# Fitting a minibinder to a mixed nonpolar and charged site on NagR

The site on the HTH-type transcriptional repressor NagR posed a problem of mixed chemistry. A helix rich in small residues lay beside a loop bearing valine and leucine, while nearby strands placed charged side chains among nonpolar ones. A binder had to cover the hydrophobic surfaces without stripping water from charges that would then have no partner.

Target sequence: MRELVATLSTGQRLPSERELAVRWNVSRMTLRHATDMLVAEGLLVRRQGTGTFVAGRPVIRALGLTSFSQDMRSRGLRPGSLLVSFRTLPADTALAGALQVVLDEPLFQFTRVRLGDGEPLAVETTWLPVASAPGLSEADLSGSLYEVLAKRYGIITTTARIAIEPILPDERVQTLLGIDGGQACLRLRMVDSDADGRVVMVANCVYRGDKYHLLADVADAAGATTGVRP

Starting minibinder, 86 residues: MDVKERVLANRDKFKNAADMVKFLIKLYEEIGDEKAADALKKYLKSAENYLNSIMPGILSTDELTKGFLRGFFRVYGLEELNKILD

Predicted complex (target, then binder):
């Protein structure tokens, strides 16, 4: 059984237990026991009335300056985005400090639901100064924001500071992602900077914890920050 | 009365970025630039009641204040002072 599952793609339907029992010349009871074990292990998913499928693996995001679109494509998923809101607001204390602007500086604020093969995976809210990207519009937000910033505004993000925290989703996130309040999520708060250390944008992102994992390779010289190594 | 020079001459007296904001408030009041002084006072008042959940755990209050000062220095032509913020 495991060899068959290893040859199948994520989301691929298994042949029926009857078909497999005939193919492998085993009893249906023996095959059902093996299938039950793999479902319990999380390698297979039963979908009522539809069949048994190879379980989807979480998208593993290496911590780095990759866009959501790049992460999806690297995993063979079609990236997508639904714009939830787009507005301008004055910078408050935290945003002024984080974006390195004065209080009340006009900021774009927009929220997107990020999709992989049409499935909601994340809610992402982004802030950046209006003066940094004059004329940024809703149409620009259907694709990669990093690409728009680089190509139209000459803004290249080279570093990011990321805080990662486990959360349970509030009602808004539950609705936007189609999940319940018990679904573990990862909240990423990001401050993205250019090569000169100027902050380009800040973001608050909530990812489904069952669909999105983080991977970091940490090295002494590259990973060290003030206060990280006592 | 050069703001940049007065700040540099006193750089060793600032324990944190909030001390620098307080010094700049007094300096701009002496100069009579009420707009600059009020901008700094508005920030300092709201920073005492830091409630922004967007940034908890990513920026300290001091880092937040340094970021504000970088924006202030850019607006007021004082970007050379960024070096004392690290």
């Amino acid at each position: 059984m495991r060899e068959l599952v290893a040859t199948l793609s994520t989301g691929q339907r298994l042949p029926s237990e009857r078909e497999l029992a005939v193919r492998w010349n085993v009893s249906r009871m023996t095959l059902r026991h093996a299938t039950d074990m793999l479902v319990a292990e999380g390698l297979l998913v039963r979908r009522q009335g539809t069949g048994t499928f190879v379980a989807g693996r979480p998208v593993i995001r290496a911590l780095g300056l990759t866009s959501f679109s790049q992460d999806m494509r690297s995993r063979g998923l079609r990236p997508g985005s639904l714009l939830v809101s787009f507005r301008t607001l004055p910078a408050d204390t935290a945003l002024a400090g984080a974006l390195q602007v004065v209080l009340d500086e006009p900021l774009f604020q927009f929220t997107r639901v990020r999709l992989g093969d049409g499935e909601p995976l994340a809610v992402e809210t982004t802030w950046l100064p209006v003066a940094s990207a004059p004329g940024l519009s809703e149409a620009d937000l259907s694709g990669s924001l990093y690409e728009v910033l680089a190509k139209r505004y000459g803004i290249i993000t080279t570093t990011a500071r990321i805080a990662i925290e486990p959360i349970l989703p509030d009602e808004r996130v539950q609705t936007l992602l189609g999940i319940d309040g018990g679904q573990a999520c990862l909240r990423l708060r990001m401050v993205d900077s250019d090569a000169d250390g100027r902050v380009v944008m800040v973001a608050n992102c909530v990812y489904r914890g069952d669909k999105y994992h983080l991977l970091a390779d940490v090295a002494d010289a590259a990973g060290a920050t003030t206060g990280v190594r006592p | 009365m050069d703001v940049k020079e007065r700040v540099l001459a006193n750089r060793d007296k600032f324990k944190n970025a909030a001390d620098m904001v307080k010094f700049l408030i007094k300096l701009y009041e002496e100069i009579g630039d009420e707009k600059a002084a009020d901008a700094l006072k508005k920030y300092l008042k709201s920073a005492e009641n830091y409630l922004n959940s967007i940034m908890p755990g990513i920026l300290s209050t001091d880092e937040l204040t340094k970021g504000f000062l970088r924006g202030f220095f850019r607006v007021y032509g004082l970007e050379e002072l960024n070096k004392i913020l690290d």

All structures were computed, and each mutation's effect was inferred from those predictions rather than measured.

In the starting design, which served as the first lead, binder helices 3 and 4 lay against the target stretch from Thr93 to Asp104. The binder loop between them reached the target strands carrying Arg161 and Arg189. Each mutation was made in the current lead and compared with it.

## p.Gly57Met

Placing methionine in the binder loop with p.Gly57Met gave a design predicted to bind more weakly, and it was set aside. Gly57 had only grazed target Ala163, and the mutant could not be placed reliably on the target. Lack of room or loss of glycine's backbone freedom may have been responsible.

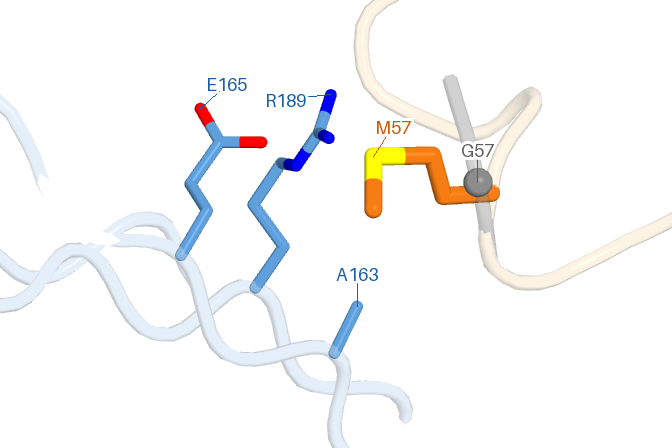
The p.Gly57Met site, with the old residue in gray, the new one in orange, and target Ala163, Glu165 and Arg189 in blue. Here and below, any dashes link polar atoms that lie close in one sampled model; the text counts only contacts that most of the models share.

## p.Lys42Arg

With p.Lys42Arg in helix 3, the binder was predicted to bind more tightly, and this design became the current lead. Both lysine and arginine rested against target Leu103 and formed a salt bridge with target Asp104. Arginine's broad guanidinium group may have met the carboxylate more favorably, but the unchanged contacts did not explain the gain.

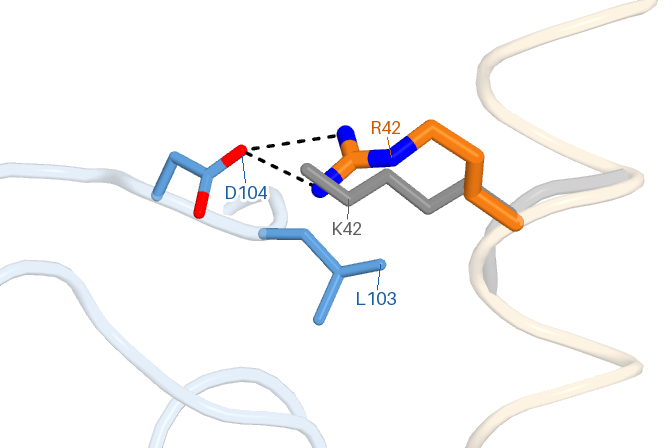
The p.Lys42Arg mutation with target Leu103 and Asp104.

## p.Gly67Glu

The helix 4 mutation p.Gly67Glu weakened predicted binding and was not kept. Gly67 had lightly touched target Ala96, Gly97, Gln100 and Val101, whereas the glutamate design had no dependable bound arrangement. The helix probably passed too close to the target here to accommodate a charged side chain.

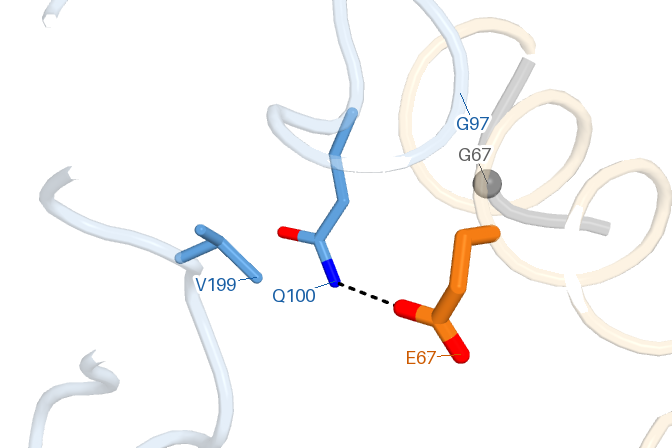
The p.Gly67Glu mutation with target Gly97, Gln100 and Val199.

## p.Arg74Asp

Reversing a charge in helix 4 with p.Arg74Asp produced a binder predicted to bind more weakly, so arginine stayed. Arg74 had donated a hydrogen bond to the backbone of target Gln100 and lain against target Arg198, despite their like charges. Aspartate made no lasting contact. Arginine's reach and hydrogen bonding apparently outweighed any repulsion.

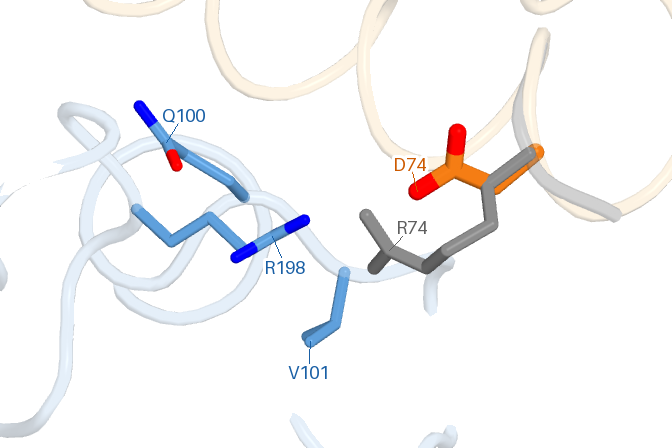
The p.Arg74Asp mutation with target Gln100, Val101 and Arg198.

## p.Leu64Lys

The design carrying p.Leu64Lys, also in helix 4, was predicted to bind far more weakly and was dropped. Leu64 had covered target Ala94 and Gly97, small residues that let a nonpolar side chain settle close to their helix. With lysine, the binder's placement became uncertain, plausibly because this patch offered nothing to compensate a buried charge.

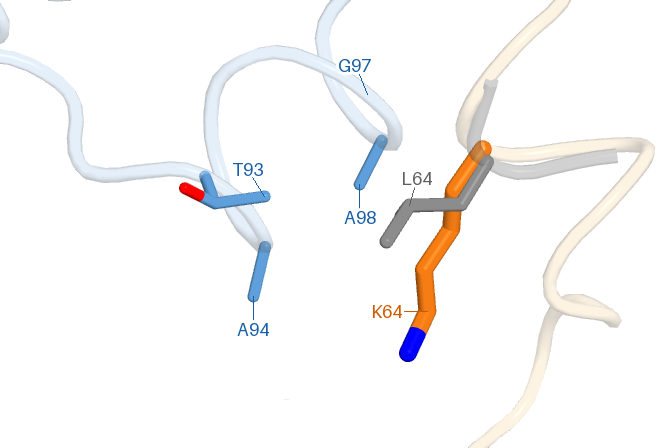
The p.Leu64Lys mutation with target Thr93, Ala94, Gly97 and Ala98.

## p.Ala39Leu

Tighter binding was predicted for p.Ala39Leu in helix 3, which joined Arg42 in the current lead. Alanine had made no consistent contact, while leucine reached target Val102 and Leu103. Covering this hydrophobic pair was the likely benefit. Elsewhere, binder Pro56 gained packing against target Arg189, and binder Tyr50 lost its contact with target Ala94.

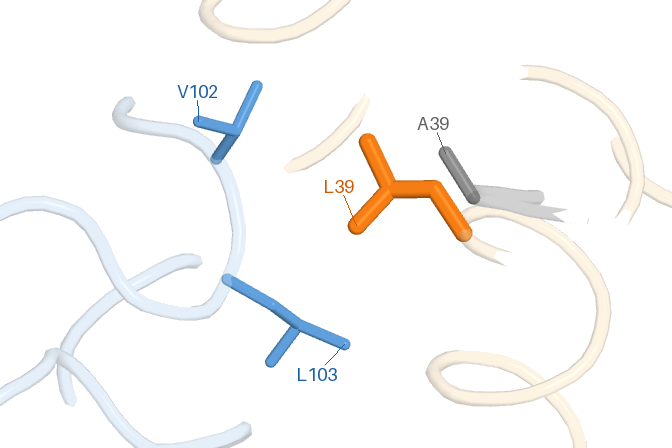
The p.Ala39Leu mutation with target Val102 and Leu103.

## p.Ser46Gly

After p.Ser46Gly removed a side chain from helix 3, the design was predicted to bind more tightly and became the current lead. Serine had hydrogen-bonded to target Thr93 and packed against it, whereas glycine only brushed it. Binder Tyr50 regained target Ala94, and binder Pro56 lost its packing against target Arg189.

A small shift in the binder's seating may have repaid the lost bond. Interface hydrogen bonds often yield little net energy, because both partners must first give up water.

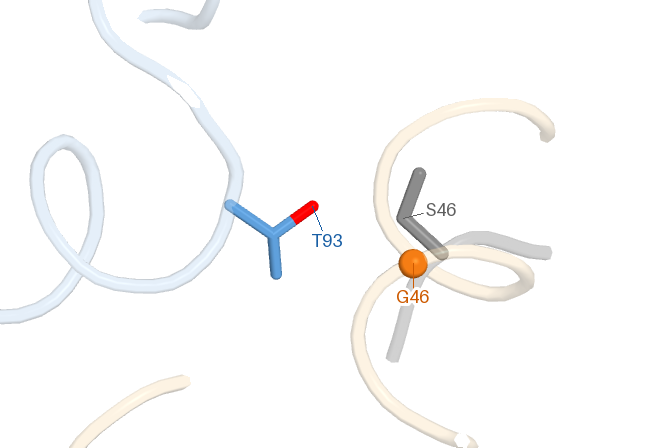
The p.Ser46Gly mutation with target Thr93.

## p.Ser53Ile

In the binder loop, p.Ser53Ile led to weaker predicted binding, and serine was retained. Ser53 had skimmed target Ala94, but isoleucine found no steady partner. Binder Tyr50, Pro56 and Leu64 gained contacts with target Thr93, Arg189 and Ala98, respectively, so the contacts gave no clear reason for the decline.

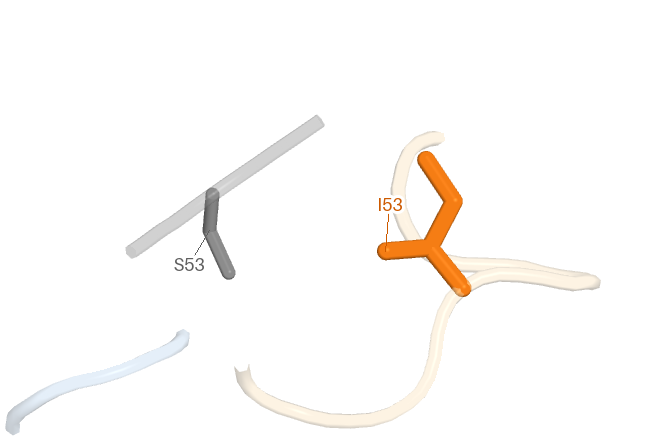
The p.Ser53Ile mutation, with the old binder laid onto the new pose and no target residue near enough to draw.

## p.Ile58Glu

The loop variant p.Ile58Glu was predicted to bind much more weakly and was discarded. Ile58 had nestled among target Arg161, Ala163, Arg189, Met190 and Val191, with a backbone hydrogen bond to Arg161. Glutamate kept the packing against Ala163 and formed a salt bridge with Arg189, but lost the rest.

The backbone hydrogen bond between binder Pro56 and target Arg189 also disappeared. Binder Leu64 shifted from target Ala94 to Ala98, and binder Leu59 picked up target Arg161. The new ion pair apparently could not replace nonpolar packing and backbone bonds. Arginine has a hydrocarbon stem as well as a charged tip, so an arginine-rich patch need not favor an acid.

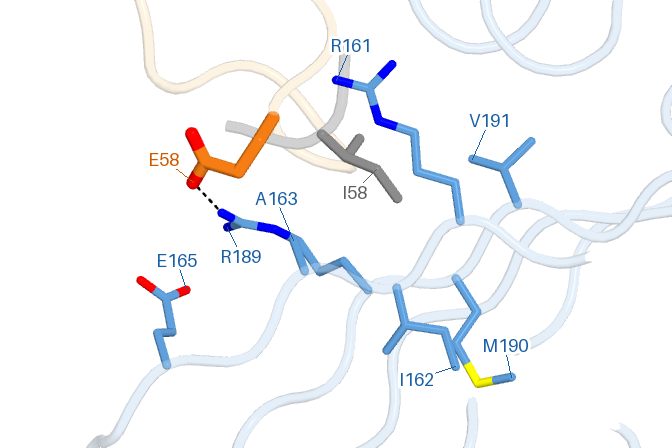
The p.Ile58Glu mutation with target residues including Arg161, Ala163, Arg189, Met190 and Val191.

## p.Glu63Tyr

Predicted binding weakened with p.Glu63Tyr in helix 4, leaving the current lead unchanged. Glu63 had formed a salt bridge with target Arg161, which tyrosine scarcely touched. Binder Ile58 also lost its hydrogen bond to Arg161 and its packing against target Arg161 and Met190, although binder Leu64 gained target Ala98. The salt bridge may therefore have helped position Arg161 for the binder loop.

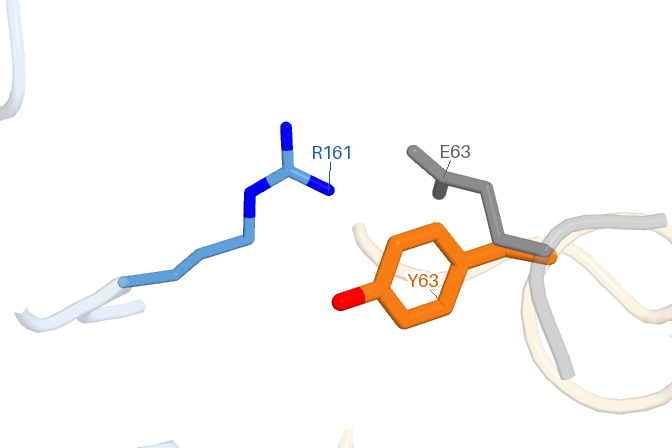
The p.Glu63Tyr mutation with target Arg161.

## p.Leu39Phe

When p.Leu39Phe put an aromatic ring on helix 3, the design was predicted to bind far more weakly, and leucine remained. Leucine's packing against target Val102 and Leu103 gave way to glancing contacts with target Leu103 and Asp104. Taken together, the variants suggested a shape requirement: alanine was too short, and the rigid ring fitted poorly.

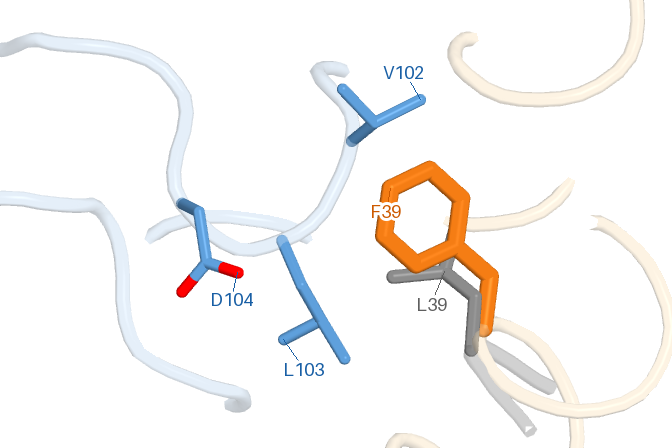
The p.Leu39Phe mutation with target Val102, Leu103 and Asp104.

## p.Gly71Tyr

Much weaker binding was predicted for p.Gly71Tyr in helix 4, which was not carried forward. Gly71 had sat just within reach of target Gln100, Val101 and Val102, and the tyrosine design yielded no trustworthy complex. As at binder position 67, one helical turn earlier, glycine probably left room for the target loop.

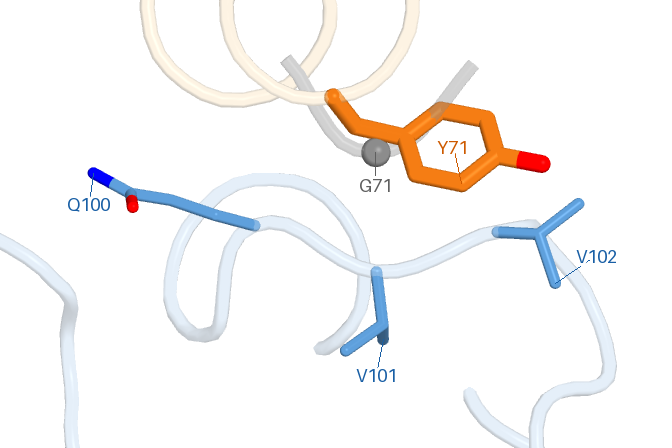
The p.Gly71Tyr mutation with target Gln100, Val101 and Val102.

## p.Val75Met

The helix 4 design p.Val75Met was predicted to bind about as tightly as the current lead, which kept its valine. Both side chains leaned on target Val102, suggesting that this position tolerated nonpolar residues of different shapes.

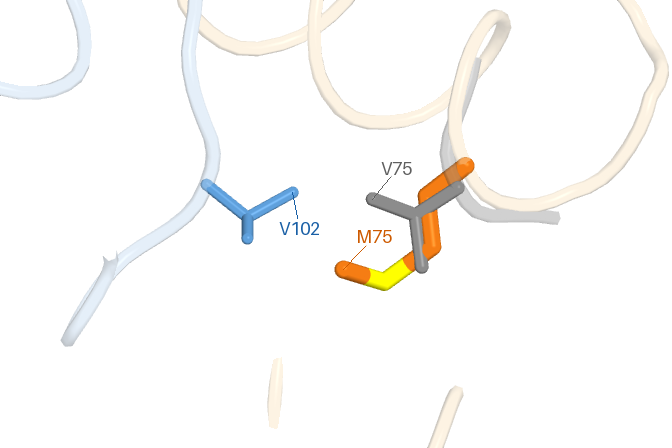
The p.Val75Met mutation with target Val102.

## p.Ile54Gly

Trimming a loop side chain with p.Ile54Gly left predicted binding essentially unchanged, and the mutation was not adopted. In the current lead, Ile54 made only marginal contact with target Trp127 and Arg189, and glycine made none that persisted. The isoleucine thus seemed to add little to the interface.

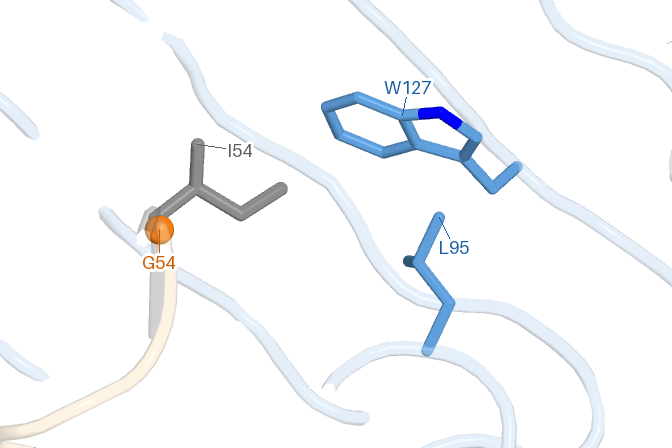
The p.Ile54Gly mutation with target Leu95 and Trp127.

## p.Leu59His

With p.Leu59His in the loop, the binder was predicted to bind more weakly, so leucine was kept. Both residues lay against target Ala98, leaving the difference unexplained by contacts alone. The polar imidazole ring may have been a poorer match for alanine's methyl group.

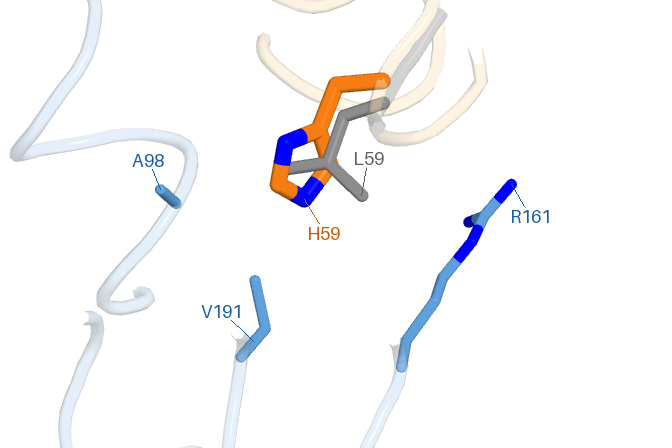
The p.Leu59His mutation with target Ala98, Arg161 and Val191.

## p.Ala39Leu + p.Lys42Arg + p.Ser46Gly

The best design of the series carried p.Ala39Leu + p.Lys42Arg + p.Ser46Gly. It was predicted to bind far more tightly than the starting design, and its interface was modelled with confidence.

Final sequence: MDVKERVLANRDKFKNAADMVKFLIKLYEEIGDEKAADLLKRYLKGAENYLNSIMPGILSTDELTKGFLRGFFRVYGLEELNKILD

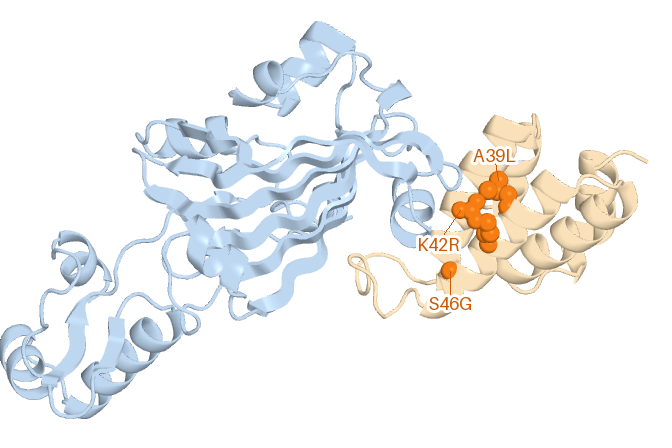
The whole final complex, with the target in pale blue, the binder in pale orange, and side chains that differ from the start as orange spheres.

## What the predictions favored for NagR

The predictions favored aliphatic side chains at the main packing positions: binder Ile58 on the target strands, Leu64 over target Ala94 and Gly97, and Leu39 against target Val102 and Leu103. Binder Leu59 gave support at target Ala98. Among polar contacts, they favored binder Arg42 paired with target Asp104, binder Glu63 paired with target Arg161, and binder Arg74 reaching the backbone of target Gln100.

Glycine was preferred to the one alternative tried at each of binder positions 46, 57, 67 and 71, while positions 54 and 75 tolerated their substitutions. Isoleucine was disfavored at binder position 53. The changes most to avoid, by these predictions, were a charge at binder position 58 or 64 and an aromatic ring at position 39 or 71.